Q: What is the target?

A: An SRA1/Sec31 domain-containing protein from Basidiobolus meristosporus CBS 931.73, possibly just one domain of it.

Q: Here is the target sequence: MTTAIYSDFRGQGHAATGHWNDPSDAIFKKTSPTEERELEEQALLQHLQEYLSFCKEQNPTQRRMLLDTEKRLEVLFERLKSGSMSTYLLAQLEVMVKAIEGSDFAKAQSVHVELMTTEFDSEGKWLVGLKRLLDLYQKSKPTSE

And here is the starting 63-residue minibinder: MSPEEKREKRERFSRIITKLEEDYAEFIVALMLSGEEGAEELAHAFTAAFKVVDAELIEIRNQ

Computed backbone of the complex, before any changes:
Amino acid sequence: MTTAIYSDFRGQGHAATGHWNDPSDAIFKKTSPTEERELEEQALLQHLQEYLSFCKEQNPTQRRMLLDTEKRLEVLFERLKSGSMSTYLLAQLEVMVKAIEGSDFAKAQSVHVELMTTEFDSEGKWLVGLKRLLDLYQKSKPTSE
Amino acid sequence: MSPEEKREKRERFSRIITKLEEDYAEFIVALMLSGEEGAEELAHAFTAAFKVVDAELIEIRNQ
Repeated sequence: MTTAIYSDFRGQGHAATGHWNDPSDAIFKKTSPTEERELEEQALLQHLQEYLSFCKEQNPTQRRMLLDTEKRLEVLFERLKSGSMSTYLLAQLEVMVKAIEGSDFAKAQSVHVELMTTEFDSEGKWLVGLKRLLDLYQKSKPTSE
Repeated sequence: MSPEEKREKRERFSRIITKLEEDYAEFIVALMLSGEEGAEELAHAFTAAFKVVDAELIEIRNQ
């Protein structure tokens, strides 16, 4: 019989326990894997929402299309907020967004094709919205490839 | 075949594969947005079939 006594949590309520929130420790604290994932999800969400807002601003005559696109993407946004995305999907979305930020739309579209091919059964509805977002964002940017 | 001719043939074929993959994604989007009866079922069937084909296309491109 093996007992993992390390899973036993120390009691709370000590009056002087604020030191591990010490600002000096925060300055030198390395990001934990859970915090890194949450930062990645938040960064992806911010970028995708910015792309959608930009498309809405630049394409006022396409309201119906953008409403459908936004509705599809809300599924993705909720997944990012709740942390329910697989590690694979997060990694691929990060590659896609980094490609967009570097104006490499060919790479971004290639990543989307891969997701459409491998993940369509479970992710198809927001992947459709994401394709429309990518196409419209690429067309709306002043310097396209 | 010279090394230069091999490279040019591979680059041309890679561009053809890339175009096919882009057309596939556009076709699936068109199906999902069409509102036609049976289009979503077809999109799911096509993506499942394309997954098999694309695995072979990727192997060819990387040779």

Where do they meet?

A: The binder's first two helices lie against a helical target surface that includes V113, M116, T117, F120, D121, V128, K131 and R132. All structures and binding changes here come from a model's predictions, not from measurements.

Q: Each mutant builds on the baseline, the best design so far. What do binder edits L33F and A43M do?

A: L33, in helix 1, rests on target V128 and R132, and A43, in helix 2, on target F120. The pair is predicted to be very damaging. No reliable complex emerges, perhaps because larger side chains crowd the interface.

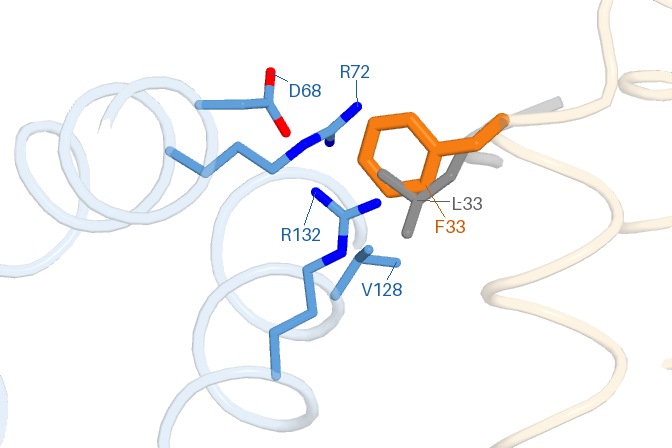
L33F near target V128 and R132, with the old side chain gray, the new one orange and target residues blue. In every panel, a dashed line is a polar contact in that particular model; the text goes by what most predictions agree on, which may be fewer bonds.

Q: What about S14N with I28V?

A: In helix 1, S14 has no consistent target partner, while I28 sits against target M116 and F120. This mutant is expected to be a stronger binder and becomes the baseline. V28 keeps the same partners. A smaller hydrophobic group may fit better, though N14 could also contribute.

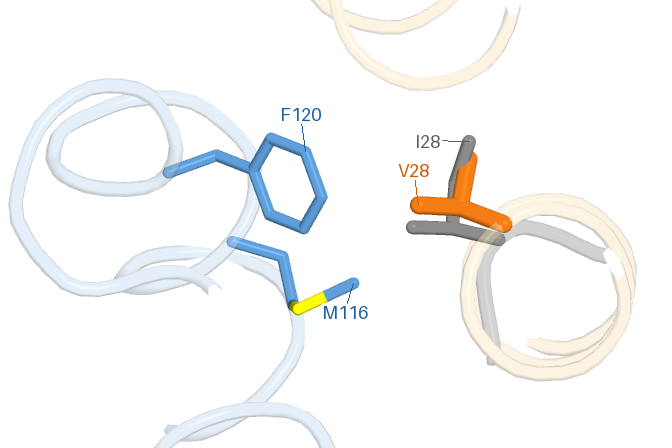
I28V beside target M116 and F120.

Q: And L33E with A43V?

A: L33 covers target V128 and R132, and A43 meets F120. The calculation strongly disfavors the mutant and finds no dependable binding arrangement. Glutamate may suit the nonpolar V128 poorly despite the nearby arginine, or branched valine may crowd F120.

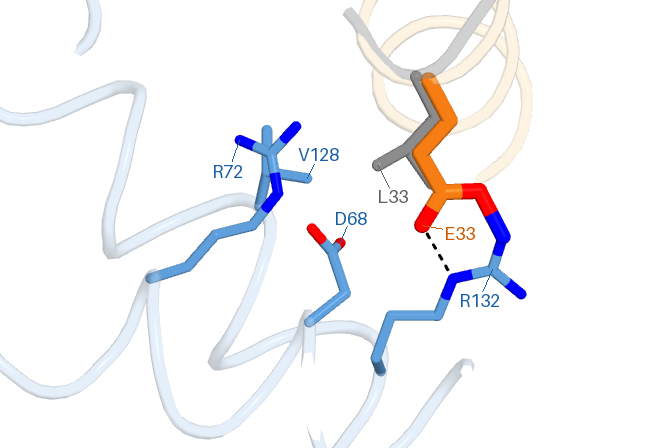
L33E near target V128 and R132.

Q: How do A25Y and H44Y fare?

A: A25, in helix 1, only grazes target H112, V113, M116 and K131. H44, in helix 2, lies against target F120 and hydrogen-bonds to D121. A much weaker binder is expected. Y25 reaches V113, M116 and T117, while binder Y24 loses its packing on the latter two, and Y44 lacks the hydrogen bond. The added bulk probably shifts the binder.

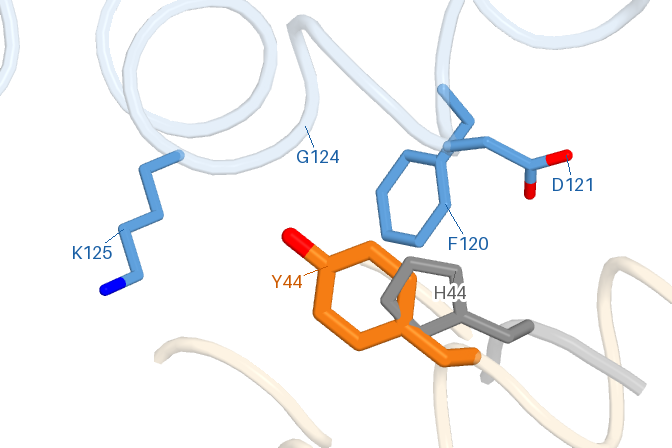
H44Y beside target F120 and D121.

Q: What happens with E26R and A43Q?

A: E26, in helix 1, brushes target K131, and A43 touches F120. These edits are predicted to be damaging. R26 finds no lasting partner. Q43 still meets F120, but binder H44 and T47 lose that ring, suggesting that the longer side chain displaces its neighbors.

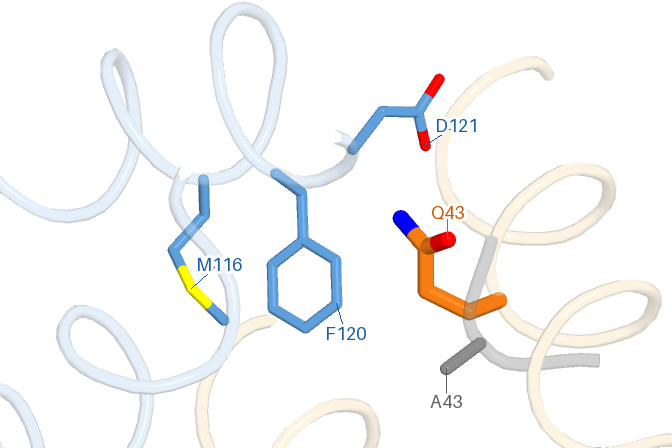
A43Q near target M116, F120 and D121.

Q: What of E21F with F50P?

A: E21, in helix 1, leans on target V113, and F50, in helix 2, on target T117. The mutant is heavily disfavored by the calculation. Both new residues touch T117, while binder Y24 loses packing against M116. Proline, lacking a backbone NH, plausibly distorts helix 2.

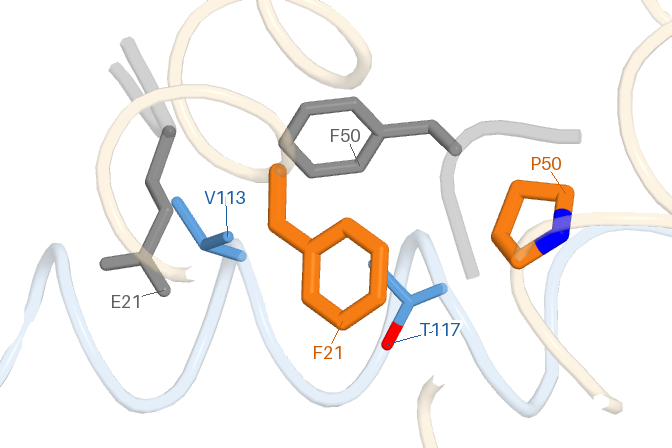
E21F and F50P with target V113 and T117.

Q: And E21L with Y24T?

A: E21 contacts target V113, and Y24 spreads across V113, M116 and T117. This one is expected to be a weaker binder. L21 only skims V113 and T117, and T24 makes no persistent contact. Threonine is probably too short to replace the ring.

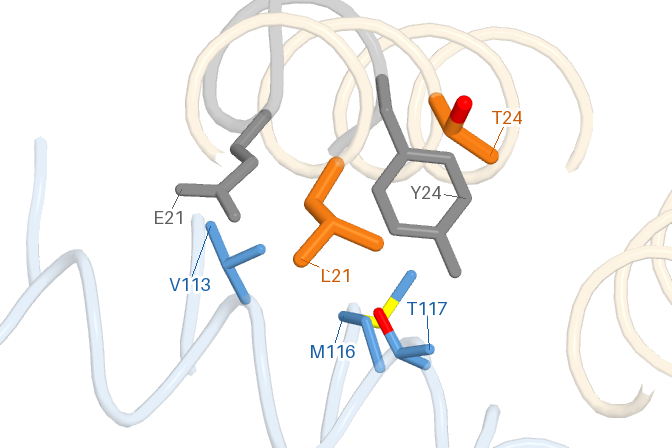
Y24T and E21L near target V113, M116 and T117.

Q: What do Y24W and A43K do?

A: Y24 covers target V113, M116 and T117, and A43 faces F120. Together the edits are predicted to be severely damaging, leaving no trustworthy complex. Tryptophan may be too broad, or a long, charged lysine may not fit beside F120.

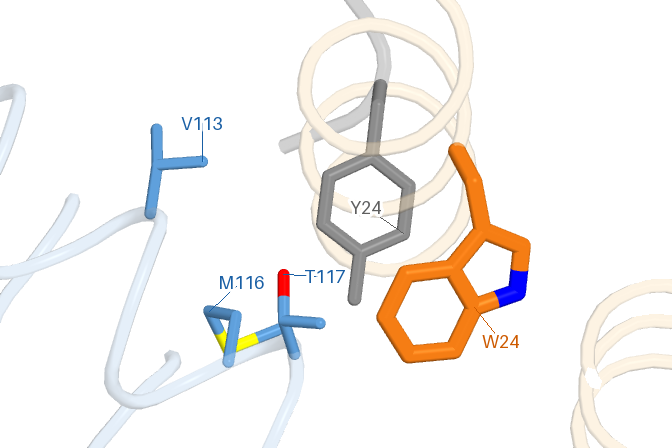
Y24W near target V113, M116 and T117.

Q: How about V29W with H44F?

A: V29, in helix 1, nestles against target V128 and K131. H44 touches F120 and hydrogen-bonds to D121. The calculation sharply disfavors this pair and cannot place the binder with confidence. Tryptophan may overfill the valine's space, and phenylalanine's ring cannot form that hydrogen bond.

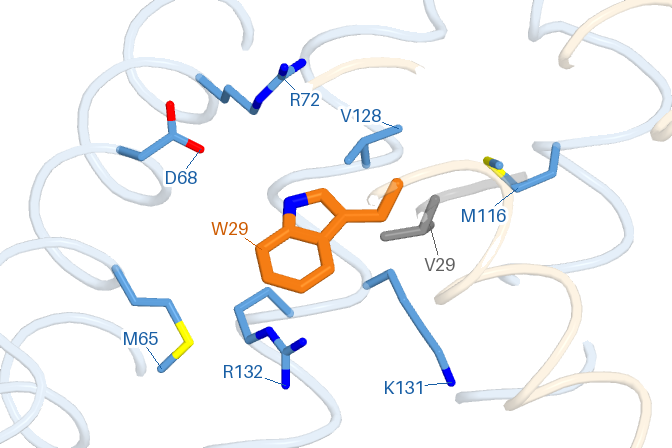
V29W near target M116, V128, K131 and R132.

Q: What comes of E21N and I58R?

A: E21 rests on target V113, while I58, in helix 2, has no regular target contact. The pair is predicted to be advantageous and joins the baseline. N21 moves to T117, binder A25 settles on V113 and M116, and V29 also reaches M116. A shorter residue at 21 may let helix 1 seat better, although R58, still without a partner, could matter too.

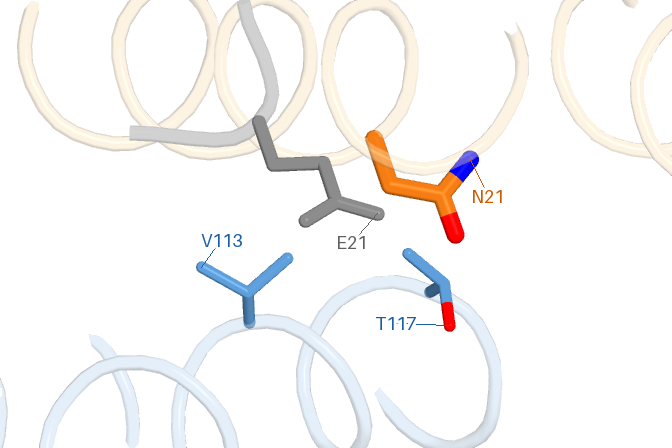
E21N beside target V113 and T117.

Q: And T18S with F46Y?

A: Neither T18, in helix 1, nor F46, in helix 2, touches the target consistently. The calculation favors the mutant, so both edits are carried forward. The new residues also stay clear of the target, and the contacts do not explain the gain.

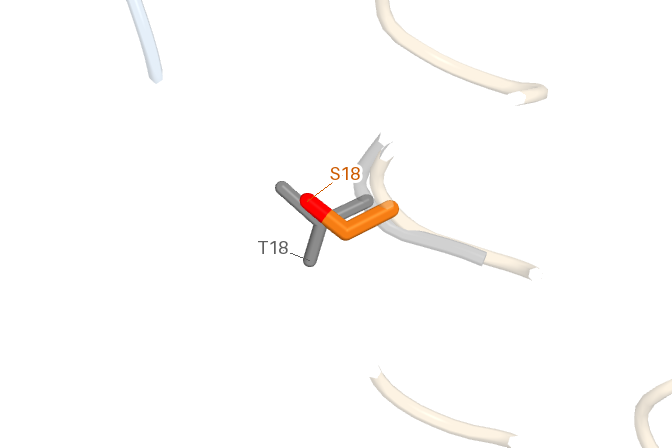
T18S, with no target residue close enough to draw.

Q: What about A25V and L33I?

A: A25 now sits on target V113 and M116, and L33 on V128 and R132. A weaker binder is expected. V25 adds K131, but I33 loses V128 and binder V29 loses M116. Branching close to the backbone may fit these spots poorly.

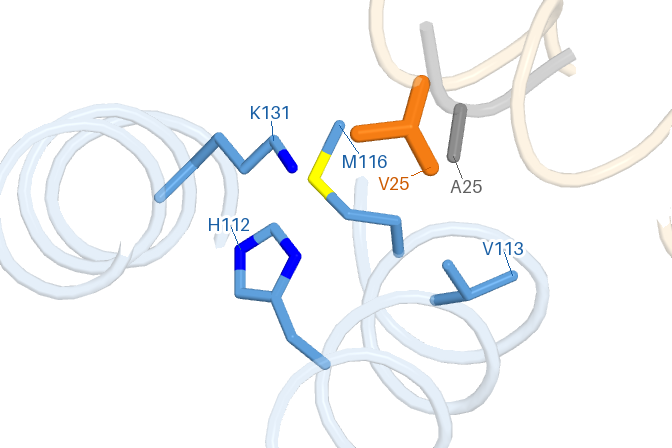
A25V among target H112, V113, M116 and K131.

Q: And A25Q with L33V?

A: Again, A25 meets target V113 and M116, and L33 meets V128 and R132. This combination is predicted to be highly damaging. Q25 hydrogen-bonds to H112 and K131, yet both it and binder V29 lose M116, and V33 misses V128. The polar bonds apparently cannot make up for the lost hydrophobic packing.

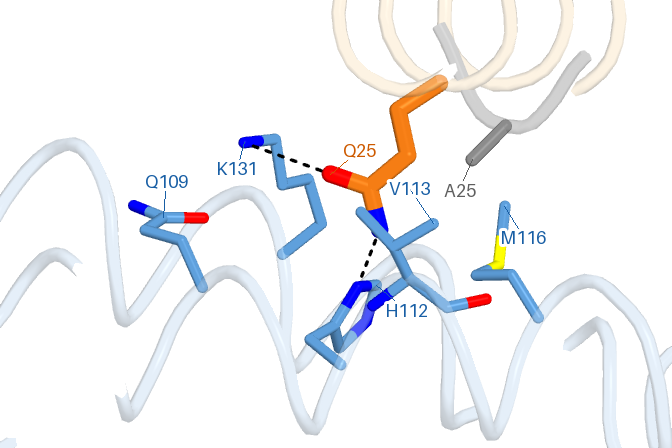
A25Q near target H112, V113, M116 and K131.

Q: How do N21D and T47S fare?

A: N21 touches target T117, and T47, in helix 2, touches F120. The edits are predicted to be tolerated, with little change, so the baseline stays. D21 and S47 keep those partners, probably because their sizes are similar, although binder H44 loses its hydrogen bond to D121 and F50 slips off T117.

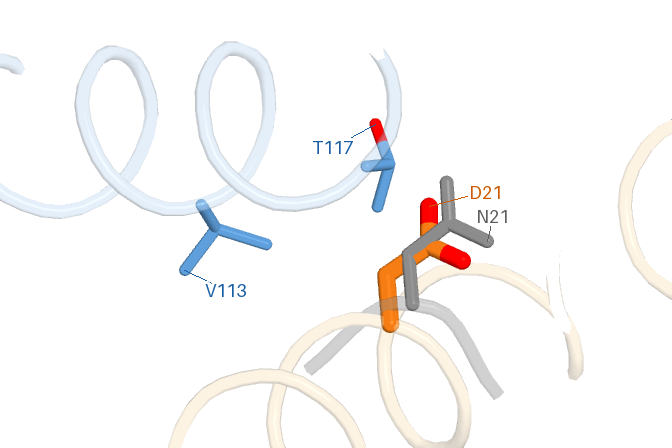
N21D beside target V113 and T117.

Q: What do F50H and R58E do?

A: F50 lies against target T117, while R58 has no stable partner. The calculation disfavors this mutant. H50 hardly reaches T117, and E58 stays unengaged. The smaller, more polar ring may pack less well, though the charge reversal could also count.

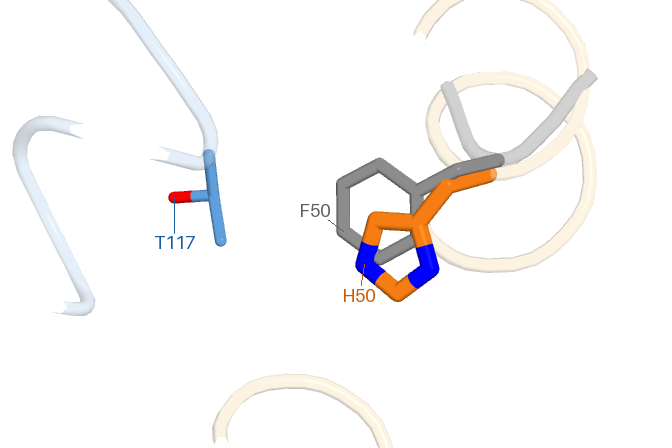
F50H near target T117.

Q: What happens with V28I and H44K?

A: V28 contacts target M116 and F120, and H44 contacts F120 and hydrogen-bonds to D121. The mutant is expected to be a far weaker binder. Both positions keep their neighbors, but K44 forms no hydrogen bond or salt bridge to D121, and binder Y24 loses its hydrogen bond to the M116 backbone. Either edit may unsettle the fit around F120.

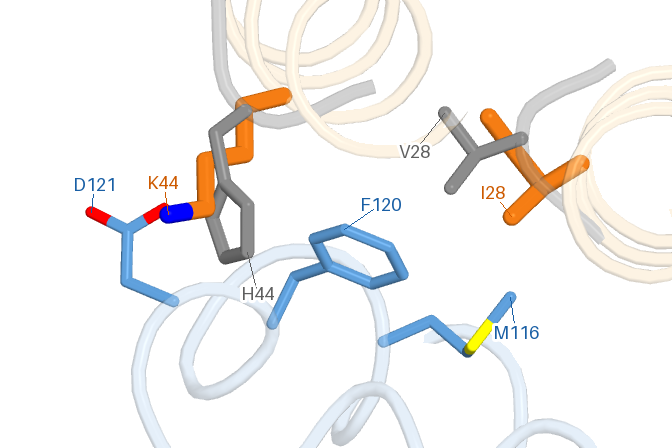
H44K and V28I with target M116, F120 and D121.

Q: And F50S with K51P?

A: F50 rests on target T117, and its helix 2 neighbor K51 forms a salt bridge with D121. The pair is predicted to be very damaging, and no credible complex results. Removing the ring and the charge, while putting proline in a helix, probably undermines this edge of the interface.

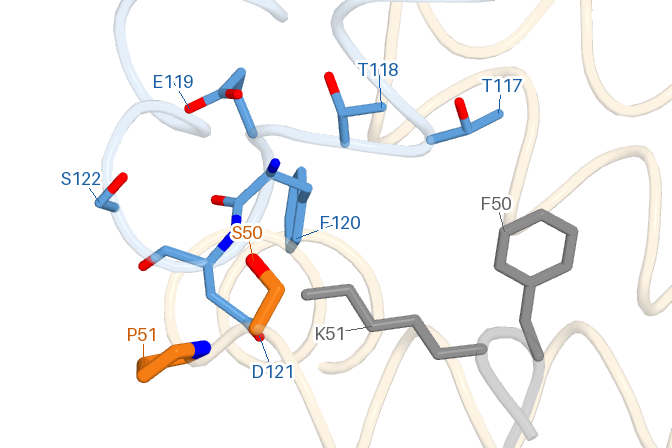
K51P and F50S, laid onto the baseline's pose, near target T117, F120 and D121.

Q: Which design comes out best?

A: The one carrying S14N, T18S, E21N, I28V, F46Y and I58R. It is expected to be a much stronger binder than the start, and its interface is confidently predicted.

Its sequence is: MSPEEKREKRERFNRIISKLNEDYAEFVVALMLSGEEGAEELAHAYTAAFKVVDAELREIRNQ

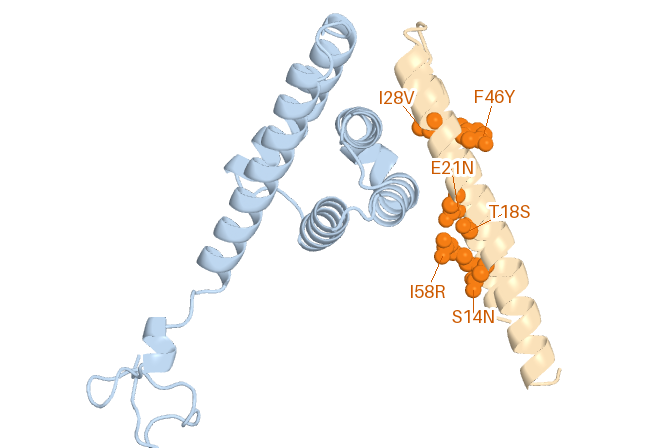
The final complex, with the target pale blue, the binder pale orange and side chains that differ from the start as orange spheres.

Q: What does this target want from a binder?

A: The predictions favor close, mostly hydrophobic packing over target M116, F120 and V128. On binder helix 1, that means small A25, compact V28 and V29, M32 across F120 and V128, and a leucine at 33 that reaches V128. Y24 supplies a ring and a hydrogen bond to the M116 backbone, while a short polar residue at 21 suits T117. On helix 2, they favor small residues at 43 and 47 against F120, phenylalanine at 50 against T117, and H44 and K51 as partners for D121.

They disfavor extra bulk at 25, 29 and 43, replacing Y24, L33, H44 or F50, and proline in helix 2. Because the edits come in pairs, each single-position preference remains an inference.